# Designing a minibinder for a DUF4258 domain

The target is a DUF4258 domain-containing protein from Alphaproteobacteria.

Target sequence: MLFYSAHADAVIAARKIEKIWVEKTLAAPDWIEPDPADLTVSRAFKQIEDFGNRVLRVAYRPIGADILVITVFFDRGARR

Starting binder: MEEVIEIAEKYLEYLSKNPTRENVIAFIEFILENFFDEDSENFPQQEEELARIFLLFEENKGAKEGIEKLLEFLRRLR

A model of the two together, with the target as the first chain:
């Protein structure tokens, strides 16, 4: 099940990010990498065709069968 | 920036005594408006660091450790 932190909800609203984009990024990321500052956190990246092919970056923590989304933003420097 | 830091400190004092989800979201919105430049090369690191600090704050319901980390982070942005 997918959960959002208070911070994630706030930035999603403020940055006008669609939650469907977050869901698609987590379900079928273009690539994933660990967060070197916190090994319990991963980063999922996906190019969003519906929004100018910008790369969405989702920081999340797996908690058993659930996922906690920690933050979401478009990463202008992201490269595979 | 000094005025914004003083406002943030007072806001954090209030938040430590009233750590509801709504109050956390309002404070996050204040931080986003006053402390971040999304075009900065440091933005991805700063955003993820802030998000981890707020998660700690939320999990500990405004405990002193989370408040101290938030203040330390905001001061580094000066």

All structures and binding effects described here are computed, not measured.

1. What happens when the binder changes R to S at position 21 and F to V at position 43? Result: The modelled interface deteriorates. In helix 2, R21 hydrogen-bonds to the backbone of target Y4 and S5 and forms a salt bridge with target D9, while serine makes no lasting contact. In helix 3, F43 lies against target R15 and F73, but valine only grazes R15. Either loss could matter, and the starting design remains the current lead.

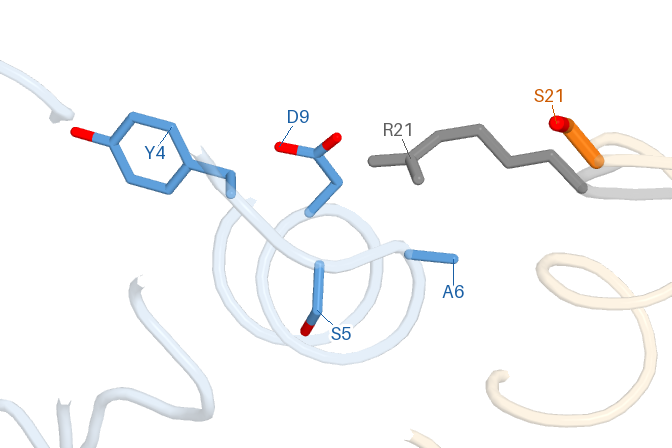
R to S at position 21 near target Y4, S5, A6 and D9, with the old side chain gray, the new one orange and target residues blue. Dashes in these pictures mark polar contacts in a single prediction; the discussion ignores those that don't recur across predictions.

2. How does the binder take R to K at position 21, E to F at position 48 and L to K at position 55? Result: Predicted affinity decreases sharply, and no reliable complex emerges. Phenylalanine cannot replace the salt bridges from E48 in helix 3 to target R43 and R57. Lysine puts a charge where L55 meets the greasy target residues L68 and I70. Both are plausible causes.

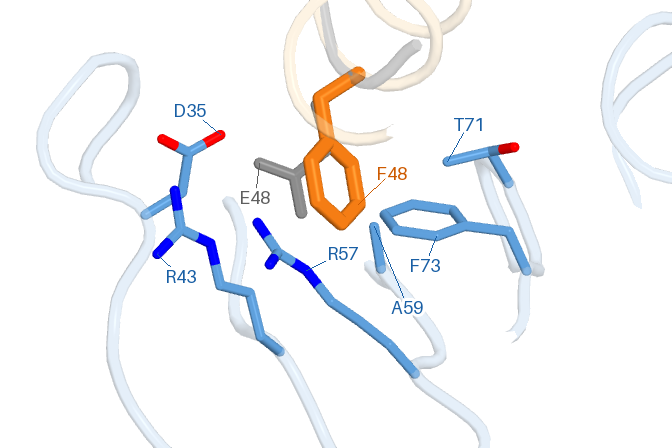
E to F at position 48, overlaid on the earlier pose, near target R43, R57 and F73.

3. What about E to Y at position 38, E to L at position 47 and F to L at position 54? Result: The modelled interface deteriorates badly, leaving the binder's placement uncertain. In the current lead, loop residue E38 and helix 3 residue E47 both pair with target R15, and F54 touches target H7. Removing both acids may leave that arginine without a partner.

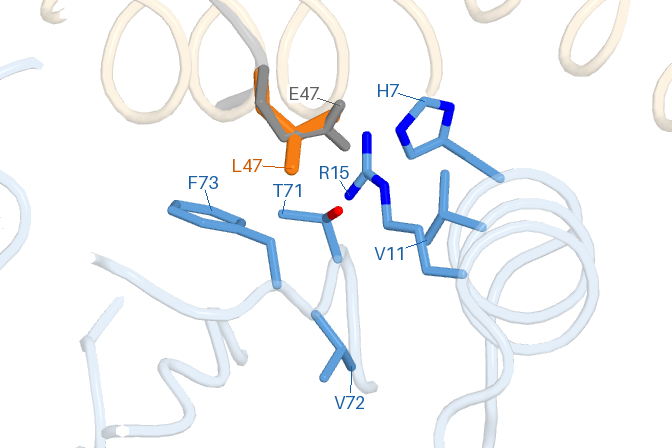
E to L at position 47, overlaid on the earlier pose, near target H7, R15, T71 and F73.

4. Does E to S at position 58 make a difference? Result: Predicted affinity is essentially unchanged, and the current lead stays. Serine gives up the helix 3 glutamate's packing and backbone hydrogen bond with target A6, so those contacts appear dispensable.

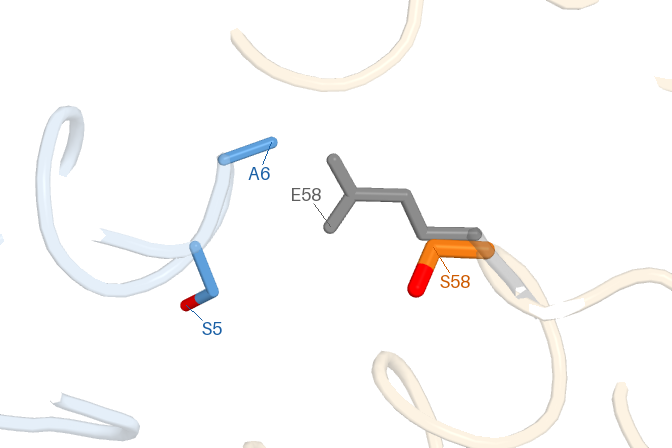
E to S at position 58 beside target S5 and A6.

5. What follows from I to F at position 28 with E to P at position 47? Result: The pair is predicted to destabilize the complex severely, with no dependable pose. I28 in helix 2 fits against target H7 and A10, where a ring may be too bulky. Proline cannot make E47's hydrogen bonds to target H7 and T71, and it may distort helix 3.

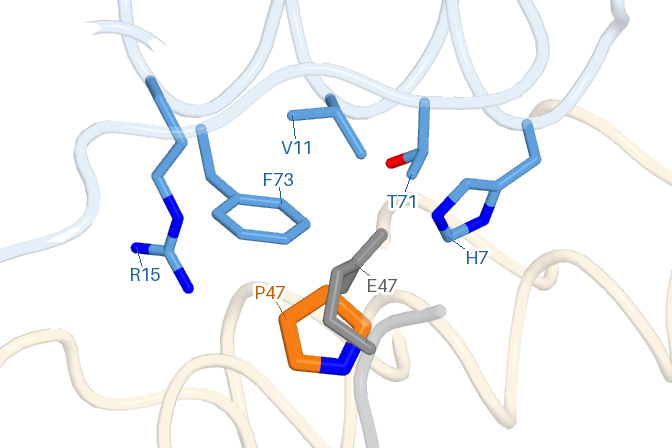
E to P at position 47 near target H7, R15, T71 and F73.

6. How do V to L at position 24, E to D at position 47 and E to I at position 48 fare? Result: The modelled interaction gets weaker. Leucine still touches target A6, and aspartate keeps the hydrogen bonds and salt bridge of E47. Isoleucine, however, loses the salt bridges to target R43 and R57, making it the likeliest cause.

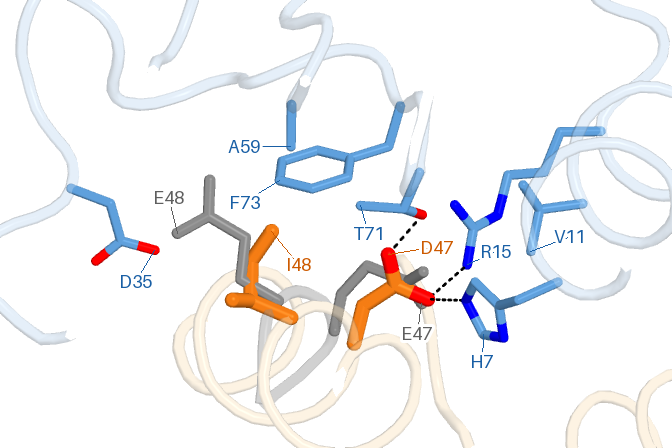
E to D at position 47 and E to I at position 48 near target H7, R15, T71 and F73.

7. What do E to K at position 29 and E to M at position 47 do? Result: The modelled interface improves, and this mutant becomes the current lead. K29 in helix 2 reaches target A10, where the glutamate had no stable contact. M47 trades polar bonds for packing against target H7, V11 and F73. A flexible, nonpolar side chain probably suits that patch, though the two mutations cannot be credited separately.

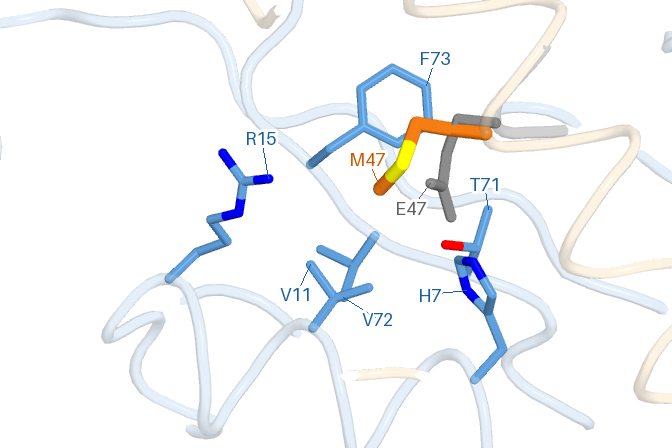
E to M at position 47 among target H7, V11, R15 and F73.

8. What is the effect of L to F at position 50? Result: Predicted affinity decreases steeply, and the binder has no trustworthy placement. L50 in helix 3 rests against target H7. The larger, rigid ring may crowd that histidine or disturb the binder's own packing.

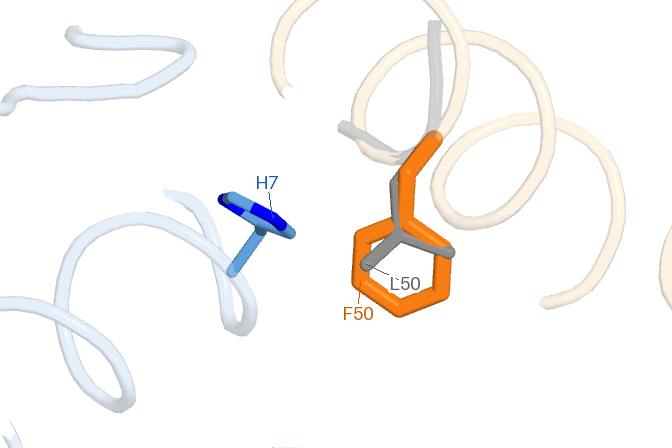
L to F at position 50, overlaid on the earlier pose, beside target H7.

9. How about K to I at position 29, M to Q at position 47 and E to D at position 48? Result: The modelled interaction holds about level, so the current lead stays. Isoleucine touches target A10 and A14, while glutamine gives up target V11 but hydrogen-bonds to H7. Aspartate leaves target F73 yet keeps its salt bridges to R43 and R57. Gains and losses may cancel.

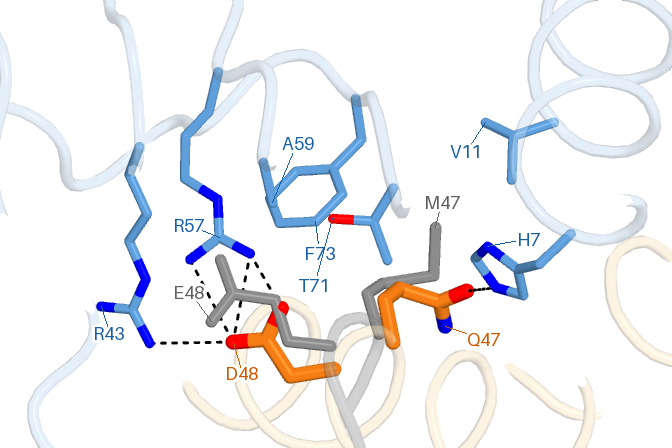
M to Q at position 47 and E to D at position 48 near target H7, R43, R57 and F73.

10. What if R to I at position 21 accompanies E to D at position 48? Result: Predicted affinity decreases. Isoleucine still touches target A6 but loses the arginine's backbone hydrogen bonds and its salt bridge to target D9. D48 again pairs with target R43 and R57 and was tolerated in mutant 9, so suspicion falls on position 21.

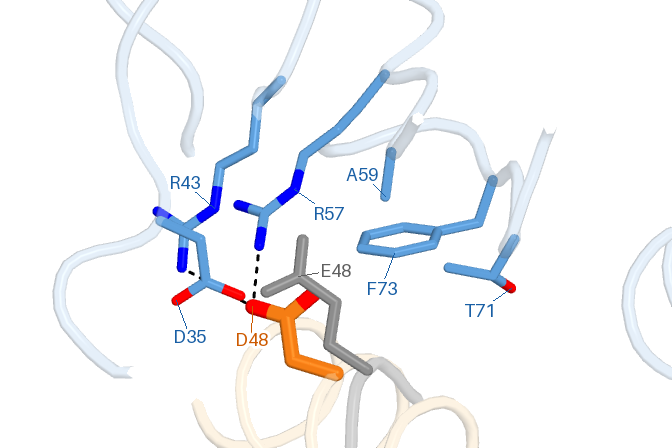
E to D at position 48 near target D35, R43, R57 and F73.

11. What comes of R to M at position 21, I to T at position 28 and A to M at position 51? Result: The modelled interface deteriorates drastically, and no convincing pose is found. M21 cannot form a salt bridge, and T28 offers less nonpolar surface to target A6, H7 and A10. M51 adds bulk where the helix 3 alanine nestles against target H7, I70 and T71. Any of these could contribute.

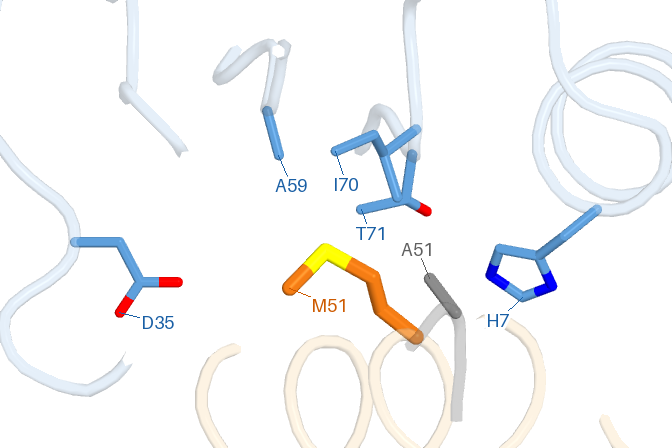
A to M at position 51 near target H7, I70 and T71.

12. What does L to D at position 32 do? Result: This mutation is predicted to stabilize the complex and is carried forward. The helix 2 leucine touched target V11, whereas aspartate forms a salt bridge with target R15. The backbone of binder F36 also gains a hydrogen bond to R15, and binder F43 packs against it again. The acid may help hold the arginine in place, restoring the kind of partner lost with E47.

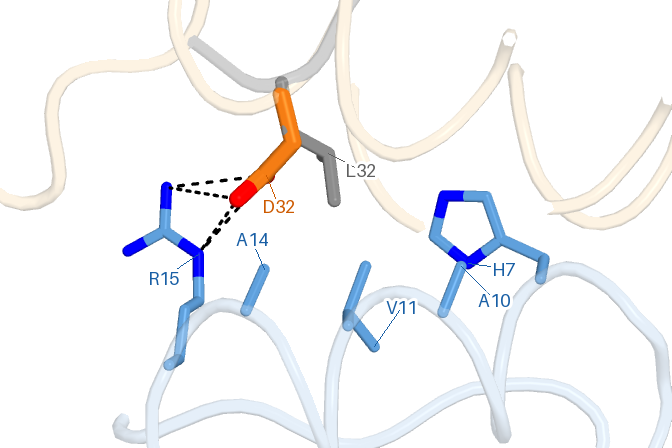
L to D at position 32 near target V11, A14 and R15.

13. How does the binder respond to I to V at position 25, F to L at position 36 and E to D at position 58? Result: The modelled interaction gets stronger, making this the current lead. V25 in helix 2 still touches target A6 and A10, and loop residue L36 keeps the backbone hydrogen bond to target R15. D58 still bonds to the backbone of target A6. These similar contacts do not explain the gain.

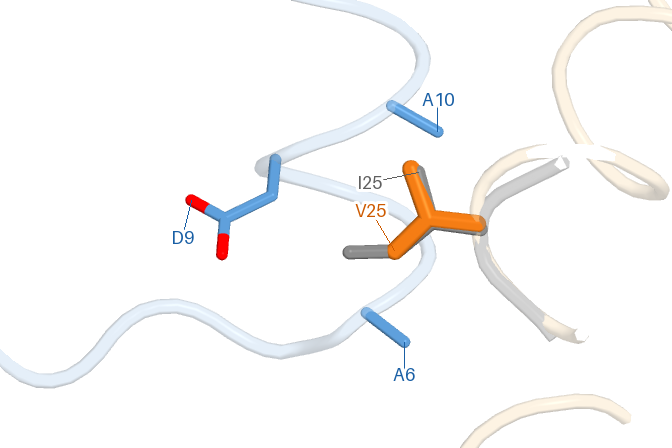
I to V at position 25 beside target A6, D9 and A10.

14. What about D to Q at position 32 with A to T at position 51? Result: Predicted affinity decreases greatly. Glutamine touches target V11 and A14 and hydrogen-bonds to R15, but the salt bridge is gone. Threonine keeps target T71 while losing H7 and I70. The missing charge, the extra bulk or both may be responsible.

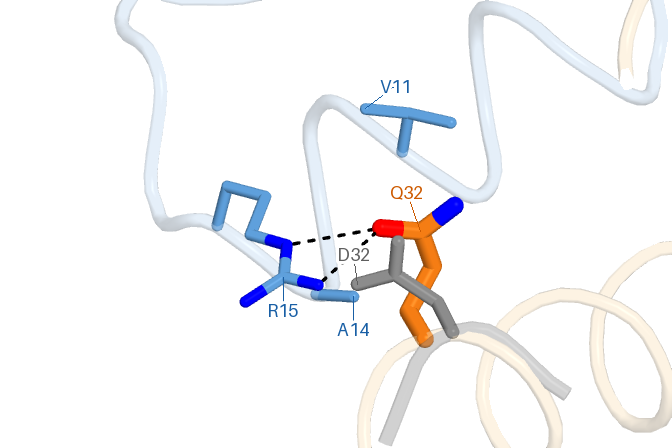
D to Q at position 32 near target V11, A14 and R15.

15. How do D to P at position 39, P to F at position 44 and R to H at position 52 play out? Result: The modelled interface deteriorates so much that the pose is unreliable. The mutations remove the charges that pair loop residue D39 with target R76 and helix 3 residue R52 with target D35. They also replace the compact proline beside target F73. Their separate effects are unknown.

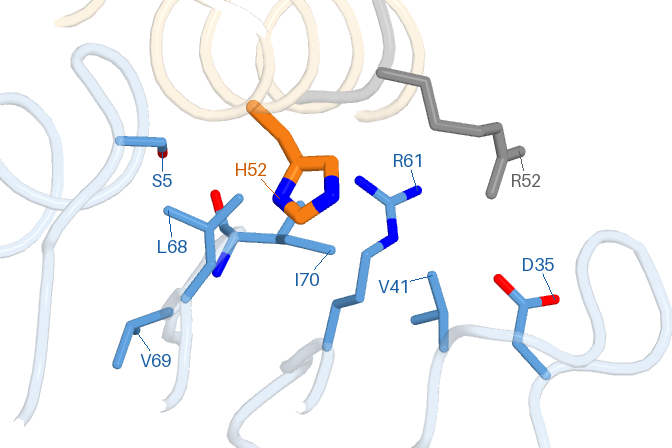
R to H at position 52, overlaid on the earlier pose, near target D35, R61, L68 and I70.

16. What happens with A to H at position 51? Result: The modelled interaction gets much weaker. Histidine touches the same target residues as alanine (H7, I70 and T71), but binder E48 loses its packing on target F73, as does binder E38 on target R76. The site probably lacks room, which also fits the methionine and threonine mutants.

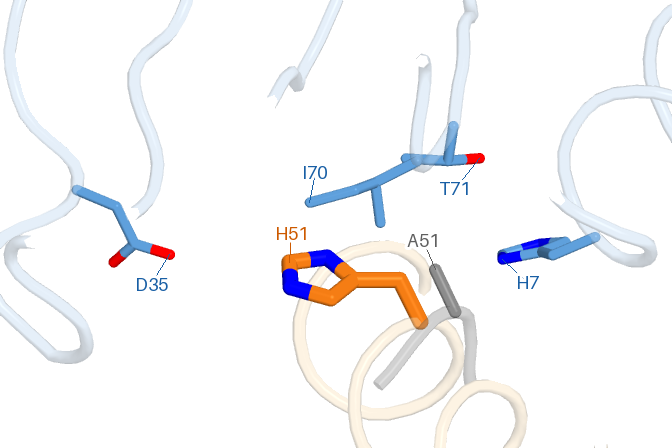
A to H at position 51 among target H7, D35, I70 and T71.

17. Does E to D at position 38 matter? Result: Predicted affinity barely moves, and the current lead stays. By now E38 pairs with target R15, R54 and R76. The shorter acid keeps R15 and R76, suggesting that the reach to R54 is optional.

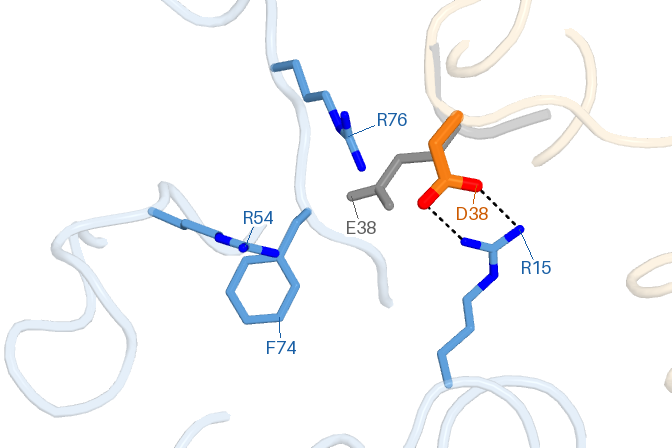
E to D at position 38 near target R15, R54 and R76.

18. What do E to Y at position 48 and L to M at position 55 bring? Result: Together they are predicted to destabilize the complex substantially. Tyrosine packs broadly and hydrogen-bonds to target R43 and R57, but cannot balance their charge. Methionine loses the leucine's contact with target I70. The added packing seems not to make up for these losses.

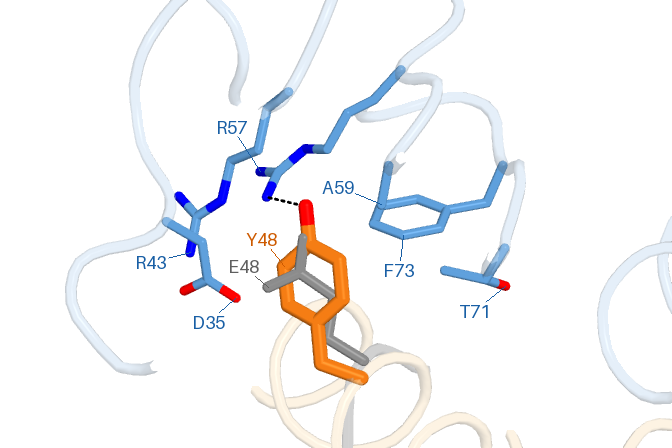
E to Y at position 48 near target R43, R57, A59, T71 and F73.

Mutant 13 is the best design overall, with a confidently modelled interface and a large predicted improvement over the start. It combines the mutations of mutants 7, 12 and 13.

Final binder: MEEVIEIAEKYLEYLSKNPTRENVVAFIKFIDENFLDEDSENFPQQMEELARIFLLFDENKGAKEGIEKLLEFLRRLR

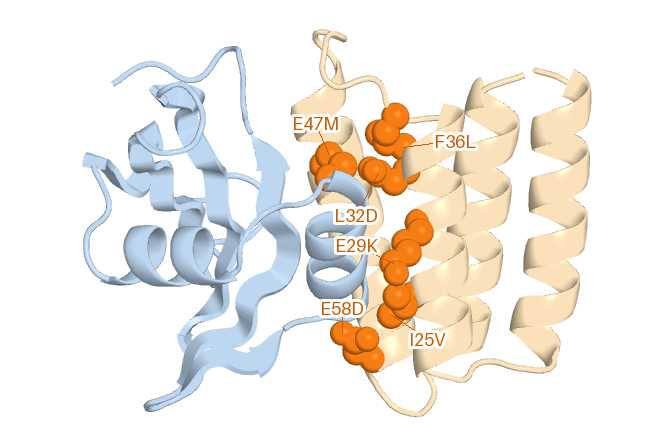
The final complex, with the target pale blue, the binder pale orange and the side chains that differ from the start as orange spheres.

The predictions favor a binder that answers this target's arginines with acids: D32 for target R15, an acid at position 38 for R15 and R76, and an acid at position 48 for R43 and R57. They also favor keeping binder R21 by target D9 and the nearby backbone. Binder D39 and R52 supply further salt bridges, though neither was changed alone.

Around target A6, H7, A10, V11, I70 and F73, the models favor closely fitting nonpolar side chains, such as binder V25, I28, F43, M47, L50 and L55. Position 51 does best as alanine, while position 58 is forgiving. The clearest things to avoid are added bulk at position 51 and phenylalanine at position 50. Losing the charge at position 21, 32 or 48 also looks costly in the predictions, although those mutations always came with others.